Side-chain replacements in a minibinder against Dps

The target is the DNA starvation/stationary phase protection protein Dps from Halobacteriales.

Target sequence: MSQSQQSIQQQPSTASRPTGAGQSQPPSTMGGQQFPVRSNLPDEVRATSIDLLNQTLADLSAVTMQLKHAHWNVKGIEFYQLHELFEDLYEDFEPHIDAVAERASALGGRPIGTAGAVAQQTTIPPLSHDRVDGQSMLREVADRLAVLDANLYQHIETANQQGDLDTADLLNEVSRDVTKAQWFVESHLQVPQSQGGQQRGAPQQGAPAQQR

Starting binder, 70 residues: SNIDFDELTKESVEEMLKLTEESGDEEMLEMFKEFREDLEETGELEEGEFSEPHQRFFKRFTRLFFLQHR

This is the structural model for those sequences.
């Protein structure tokens, strides 16, 4: 009789005294629950940082998968360059996903990075599945990177303001790579669609159009 | 110096390069050198007219630099 498992679903309820002081639990909806840790930060500061880090984990995971999607699907004359660009960006972001999750864990939080949770939590707009041309993909990616950038800036300021300087420093490192990604993506959007005749802030001429 | 880092100019580029060198932050320094080289390759640094992506990068980079190295 090795039935060791009692499906104890039982129940909770030991604190049966529901005095009005049942501040039983703050809402811990985003993986912001805290485990005991040795930390110099006050509990409420750690809770805020865990929330910022879990939000960043969701947003960064979403953008990283969107970059991989773009890498798989991009078509057109710029295929090789964009195929490589999106992969390089995805690879730059992957270590940051891990670092953000590990910081949340070090603060006593639970990093939550499963696909369903990311989809529910992220503020990054979903990527269109109908577009595979390079310029449309670059625009959608640039827009999502801009959302991530703005969120990171706010999170960095919040972490600084409350004195969690290590979280602020980590998010600064993430934001630097996001900034580089924005630069590369947005620079691809500045290339005119016309044939030759490039201009560079120089006055341009009515160059003869060549049809092909 | 009294350089306005809200504006991308030849002067603000050179001052930011100097500040980044002085900070000892090698990762930010390499990123900014790459940016400056791109400005040279596009001709924008000589002409003093800068594309929107370069202007946005400069603003983002300087913001992050001063948040990190106050």
């Amino acid at each position: 009789m090795s039935q060791s498992q009692q499906s104890i679903q039982q129940q909770p309820s030991t604190a049966s005294r529901p005095t009005g002081a049942g501040q039983s639990q703050p809402p811990s909806t985003m993986g912001g629950q805290q485990f005991p840790v040795r930390s110099n930060l006050p509990d409420e500061v750690r809770a805020t940082s865990i929330d910022l880090l879990n939000q960043t984990l969701a947003d960064l995971s979403a953008v990283t998968m969107q970059l991989k999607h773009a890498h798989w699907n991009v078509k057109g004359i710029e295929f090789y360059q964009l195929h490589e660009l999106f992969e390089d960006l995805y690879e730059d972001f992957e270590p940051h996903i891990d670092a953000v999750a590990e910081r949340a864990s070090a603060l006593g939080g639970r990093p939550i990075g499963t696909a369903g949770a990311v989809a529910q939590q992220t503020t990054i707009p979903p990527l269109s599945h109908d577009r595979v041309d390079g310029q449309s993909m670059l625009r959608e990616v640039a827009d999502r990177l801009a959302v991530l950038d703005a969120n990171l800036y706010q999170h960095i300021e919040t972490a600084n303001q409350q004195g969690d300087l290590d979280t602020a420093d980590l998010l600064n490192e993430v934001s630097r790579d996001v900034t580089k990604a924005q630069w590369f993506v947005e620079s691809h959007l500045q290339v005119p669609q016309s044939q030759g005749g490039q201009q560079r802030g120089a006055p341009q001429q009515g160059a003869p159009a060549q049809q092909r | 110096s009294n350089i306005d880092f809200d504006e991308l100019t030849k002067e603000s580029v050179e001052e930011m390069l100097k500040l980044t060198e002085e900070s000892g932050d090698e990762e930010m320094l390499e990123m900014f050198k790459e940016f400056r080289e791109d400005l040279e390759e596009t001709g924008e640094l000589e002409e003093g007219e800068f594309s929107e992506p370069h202007q946005r990068f400069f603003k983002r980079f300087t913001r992050l630099f001063f948040l990190q190295h106050r």

All structures and binding outcomes described here come from computation, and none from measurement.

The first step is Q68K, in helix 3 of the binder. In the starting design, which serves as the reference, Q68 donates a hydrogen bond to the target's D169 and lies against its N172. Predicted affinity increases. The lysine keeps the N172 contact and forms a salt bridge with D169, so the gain may come from giving that carboxylate a charged partner. The binder's E27, M31 and L64 also gain contacts with the target's R176, K180 and N172, respectively. Q68K is carried forward in the new reference.

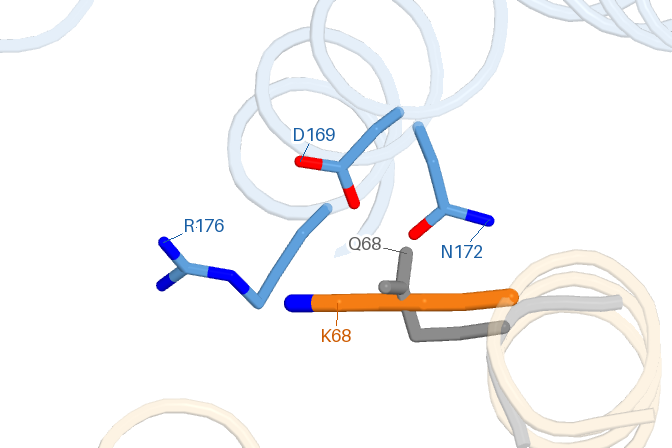
Q68K beside the target's D169, N172 and R176, with the old side chain in gray, the new one in orange and target residues in blue. In every panel, a dashed line is a polar contact in that particular model; a bond that most other predictions lack is treated as absent in the text.

The next step, P53S, replaces a helix 3 proline that rests against the target's E186 and S187. The variant ranks far worse than the reference. Serine touches only E186, and the binder moves somewhat on the target. Proline offers a compact nonpolar ring and restricts the backbone, and a small, flexible, polar residue probably supplies neither the surface nor the rigidity.

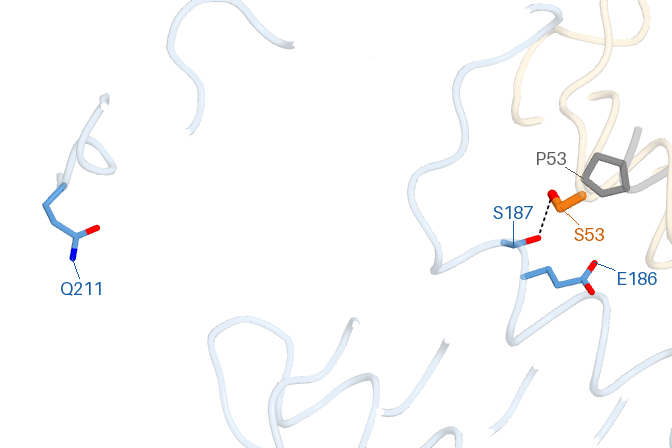
P53S with the target's E186, S187 and Q211.

R63Y replaces a helix 3 arginine that forms a salt bridge with the target's D149 and leans on its Y153. This is predicted to weaken binding greatly. The binder docks in another arrangement, where the tyrosine touches and hydrogen bonds to the target's Q81. Tyrosine cannot reproduce the charge pairing with D149, which may be why the original arrangement is lost. A new hydrogen bond says little in a design's favor when the whole binder has moved.

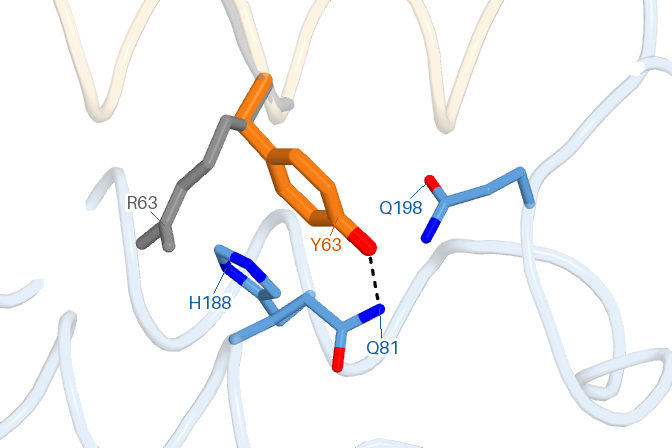
R63Y near the target's Q81, H188 and Q198, with the earlier binder overlaid on the variant's placement.

One helical turn away, R60F replaces an arginine that makes salt bridges with the target's D149 and E186 and lies along Q182. The variant is far inferior by the score. No reliable placement emerges for it, so its contacts cannot be described. The likely cause is that a nonpolar ring is a poor partner for the acidic and polar groups that surround the arginine.

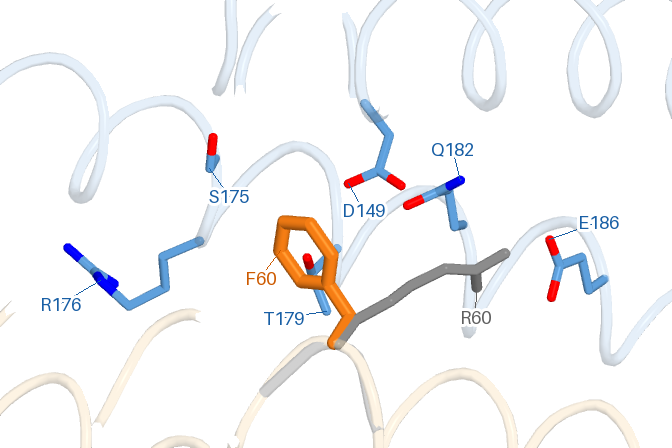
R60F modelled in the reference's placement, among the target's D149, S175, R176, T179, Q182 and E186.

In helix 2 of the binder, E27T replaces a glutamate that lies against the target's R176 and forms a salt bridge with it. Predicted affinity decreases sharply. The binder takes up a different orientation, with the threonine against the target's W183. Threonine is short and neutral, and the loss of the charge pair with R176 plausibly removes one of the anchors of helix 2.

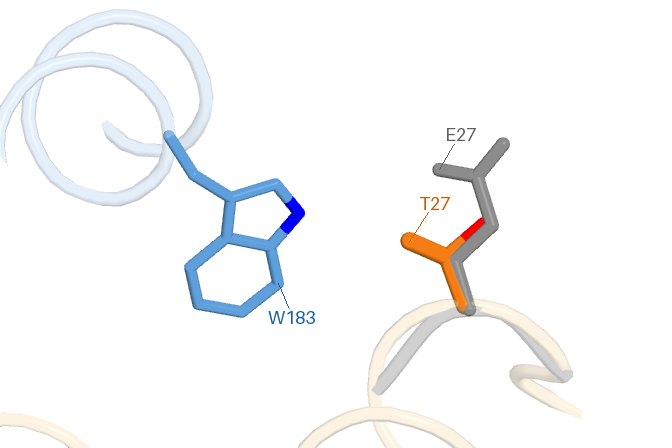
E27T and the target's W183, with the earlier binder superimposed on the variant's placement.

L67F changes a helix 3 leucine that sits against the target's Y153 and I156. The design ranks far worse. The phenylalanine ends up among the target's E78, Q81, H188 and V191, in a different binding mode. Both side chains are hydrophobic, so shape is the more likely issue: a large, flat ring may not fit where the leucine does.

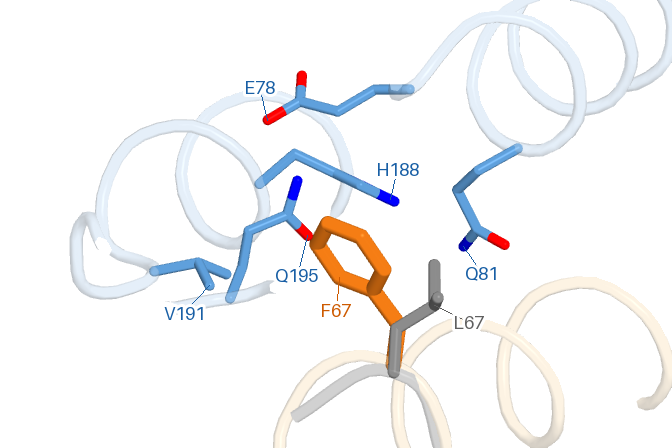
L67F with the target's E78, Q81, H188, V191 and Q195, and the earlier binder overlaid on the variant's placement.

P53R returns to the binder proline that rests on the target's E186 and S187. It is predicted to weaken binding by a large margin. The binder is reoriented, and the arginine forms a salt bridge with the target's D177 while coming close to the like charge of K180. With both a small and a long polar replacement faring badly, the proline's own shape or backbone constraint seems to be what counts.

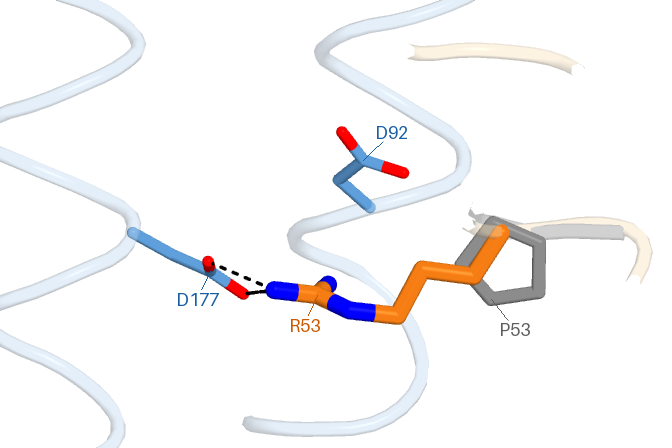
P53R with the target's D92 and D177, and the earlier binder superimposed on the variant's placement.

E34D shortens a helix 2 glutamate that forms a salt bridge with the target's K180 and lies against W183. The result is far inferior by the score. The binder slips from its position, the salt bridge is gone, and the aspartate only grazes W183. Although the charge is unchanged, a side chain shorter by one methylene apparently cannot reach the lysine or cover the tryptophan as glutamate does.

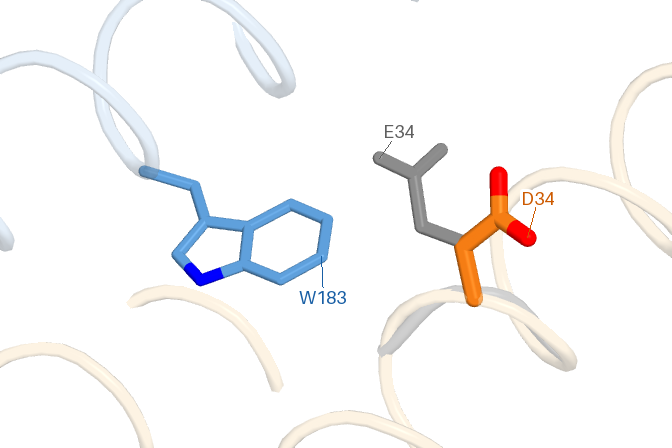
E34D and the target's W183, with the earlier binder overlaid on the variant's placement.

E27M is another replacement of the binder glutamate paired with the target's R176. Predicted affinity decreases steeply. The binder again docks differently, leaving the methionine in marginal contact with the target's W183. Methionine has the length that threonine lacks, yet it also fares badly, which points to the negative charge as the important feature at position 27.

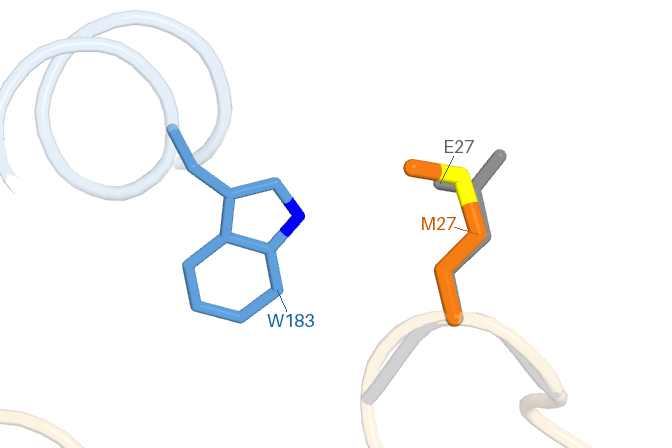
E27M and the target's W183, with the earlier binder superimposed on the variant's placement.

F57L replaces a helix 3 phenylalanine that lies against the target's T179 and W183. It ranks far worse than the reference. In the altered binding mode, the leucine meets the target's K180 and F184 instead. Leucine keeps the hydrophobic character but has less surface and no aromatic ring, so it probably cannot hold the same place beside the tryptophan.

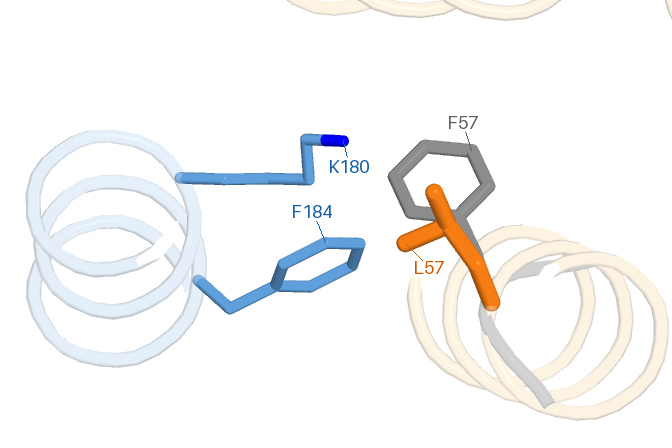
F57L with the target's K180 and F184, and the earlier binder overlaid on the variant's placement.

E34L revisits the binder glutamate that contacts the target's K180 and W183. This replacement is predicted to weaken binding. Leucine still lies against W183 but cannot form the salt bridge, and as the binder moves a little, its P53 loses contact with the target's S187. The penalty is smaller than with aspartate, perhaps because leucine preserves the tryptophan contact. Of the residues tried here, only glutamate satisfies both partners.

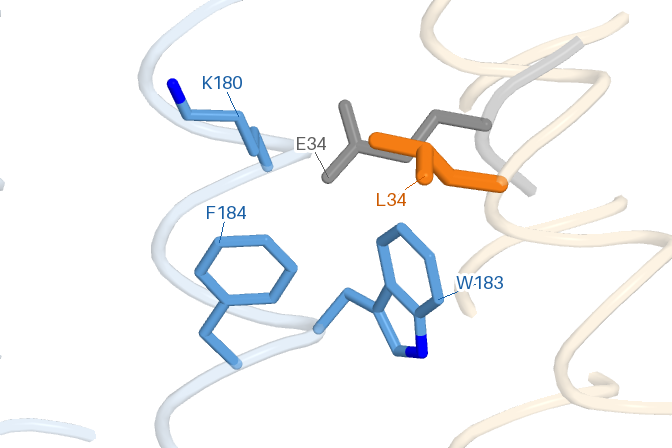
E34L with the target's K180, W183 and F184.

R56S replaces a helix 3 arginine that forms a salt bridge with the target's E186. The variant is inferior by the score. Serine makes only a glancing contact with E186, presumably being too short, as well as uncharged, to stand in for arginine. The loss is milder than with R60F, possibly because the binder's R60 remains available to pair with E186.

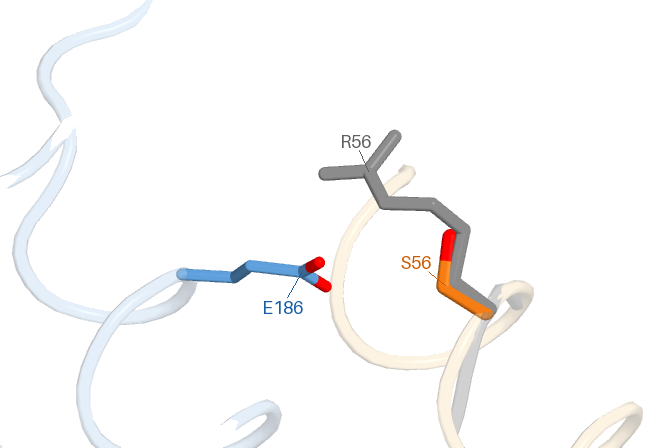
R56S and the target's E186, with the earlier binder superimposed on the variant's placement.

M28Y changes a helix 2 methionine that only brushes the target's R176. Predicted affinity increases. With a modest adjustment in the binder's position, the tyrosine lies against both R176 and N172 of the target and hydrogen bonds to N172. Tyrosine likely suits this polar patch because its ring offers a broad face to the arginine while its hydroxyl can bond with the asparagine. M28Y is kept, and the reference now carries M28Y/Q68K.

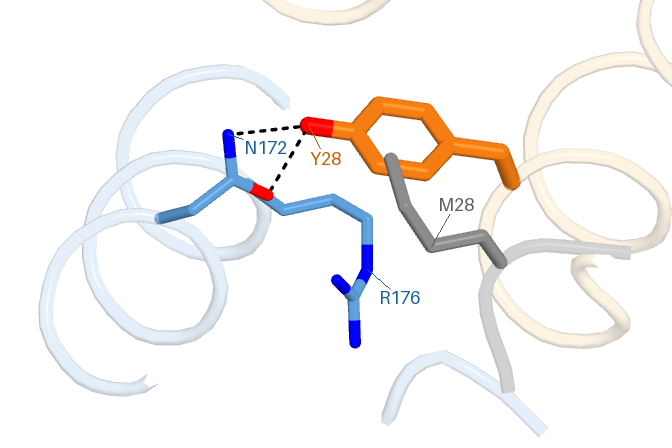
M28Y with the target's N172 and R176.

L67I swaps the binder leucine beside the target's Y153 and I156 for its isomer. The design ranks about the same as the reference. Isoleucine keeps the Y153 contact but not the one with I156. Elsewhere the binder's R63 gains a salt bridge with the target's D149, which the current reference lacks, while its L64 loses contact with the target's N172 and R176. These changes may offset one another. Together with L67F, the result suggests that the position accepts an aliphatic side chain of leucine's size more readily than a ring. The reference retains leucine.

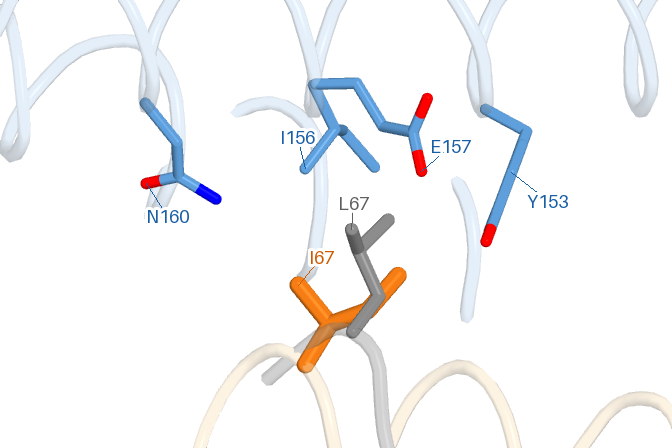
L67I with the target's Y153, I156, E157 and N160.

H54N replaces a helix 3 histidine that rests against the target's W183. The variant is far inferior by the score. Its placement is too uncertain for new contacts to be assigned. One possibility is that the histidine ring provides a flat surface against the tryptophan that the smaller amide of asparagine cannot match.

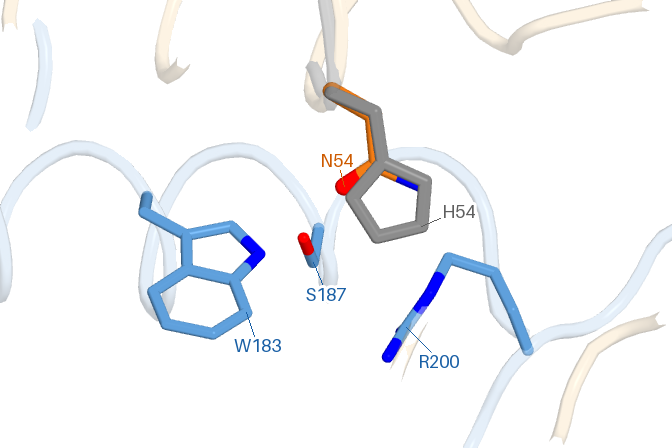
H54N modelled in the reference's placement, with the target's W183, S187 and R200.

L64F enlarges a helix 3 leucine that contacts the target's N172, S175 and R176. It is predicted to weaken binding. The phenylalanine reaches the target's D149, Y153 and I156, still touches S175, and makes a backbone hydrogen bond to N172. The binder is somewhat displaced: its R60 gains a hydrogen bond to the target's Q182 and its R63 a salt bridge with D149, but its E27 loses the salt bridge with R176. The larger ring may push the binder away from that charge pair, whose value the replacements at position 27 also suggest. Added contacts need not make a better design, and leucine stays.

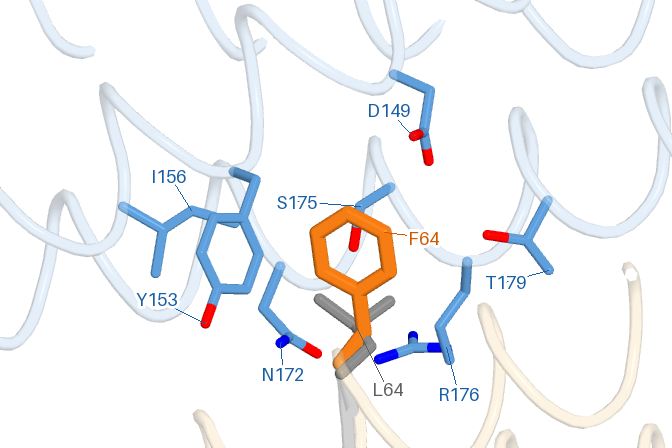
L64F among the target's D149, Y153, I156, N172, S175, R176 and T179.

The best design overall is M28Y/Q68K, which ranks far better than the start and has a confidently predicted interface. In this model the binder's K68 still touches the target's N172, but it lies near the like charge of R176 and no longer shows the salt bridge with D169. That explanation for its benefit is therefore tentative.

Final binder: SNIDFDELTKESVEEMLKLTEESGDEEYLEMFKEFREDLEETGELEEGEFSEPHQRFFKRFTRLFFLKHR

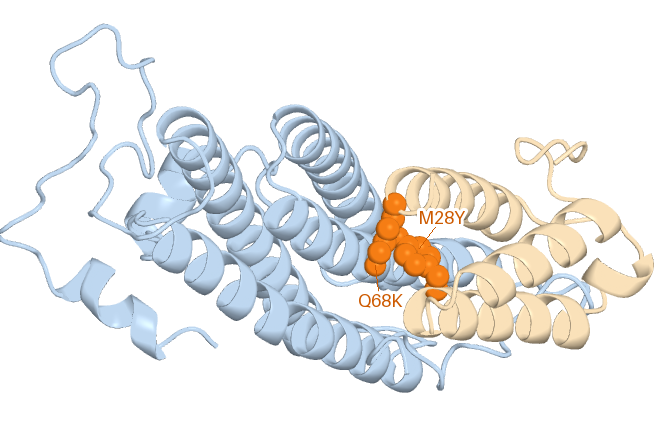
The whole final complex, with the target in pale blue, the binder in pale orange and the side chains of M28Y/Q68K as orange spheres.

The predictions favor a binder whose helices 2 and 3 enclose the target's W183 and match the charges on either side of it. Around the tryptophan, they favor the rings of the binder's H54 and F57, with P53 nearby against the target's E186, S187 and Q190. The binder's F35 and D38 also touch W183, and its M31 touches R176 and K180, though these positions are untested. Helix 2 does best with glutamates at 27 and 34, facing the target's R176 and K180, and a tyrosine at 28 reaching N172 and R176. Helix 3 does best with arginines at 56 and 60 for the target's E186, arginine at 63 by Y153 and D149, and lysine at 68 beside N172. Leucine suits position 64, and either leucine or isoleucine suits 67.

The predictions disfavor neutralizing or shortening the charged side chains, replacing P53, giving up the rings beside W183, and putting aromatic residues at 60, 63, 64 or 67. The extra bulk they reward is at position 28, where a side chain that hardly reaches the target gives way to one that complements it.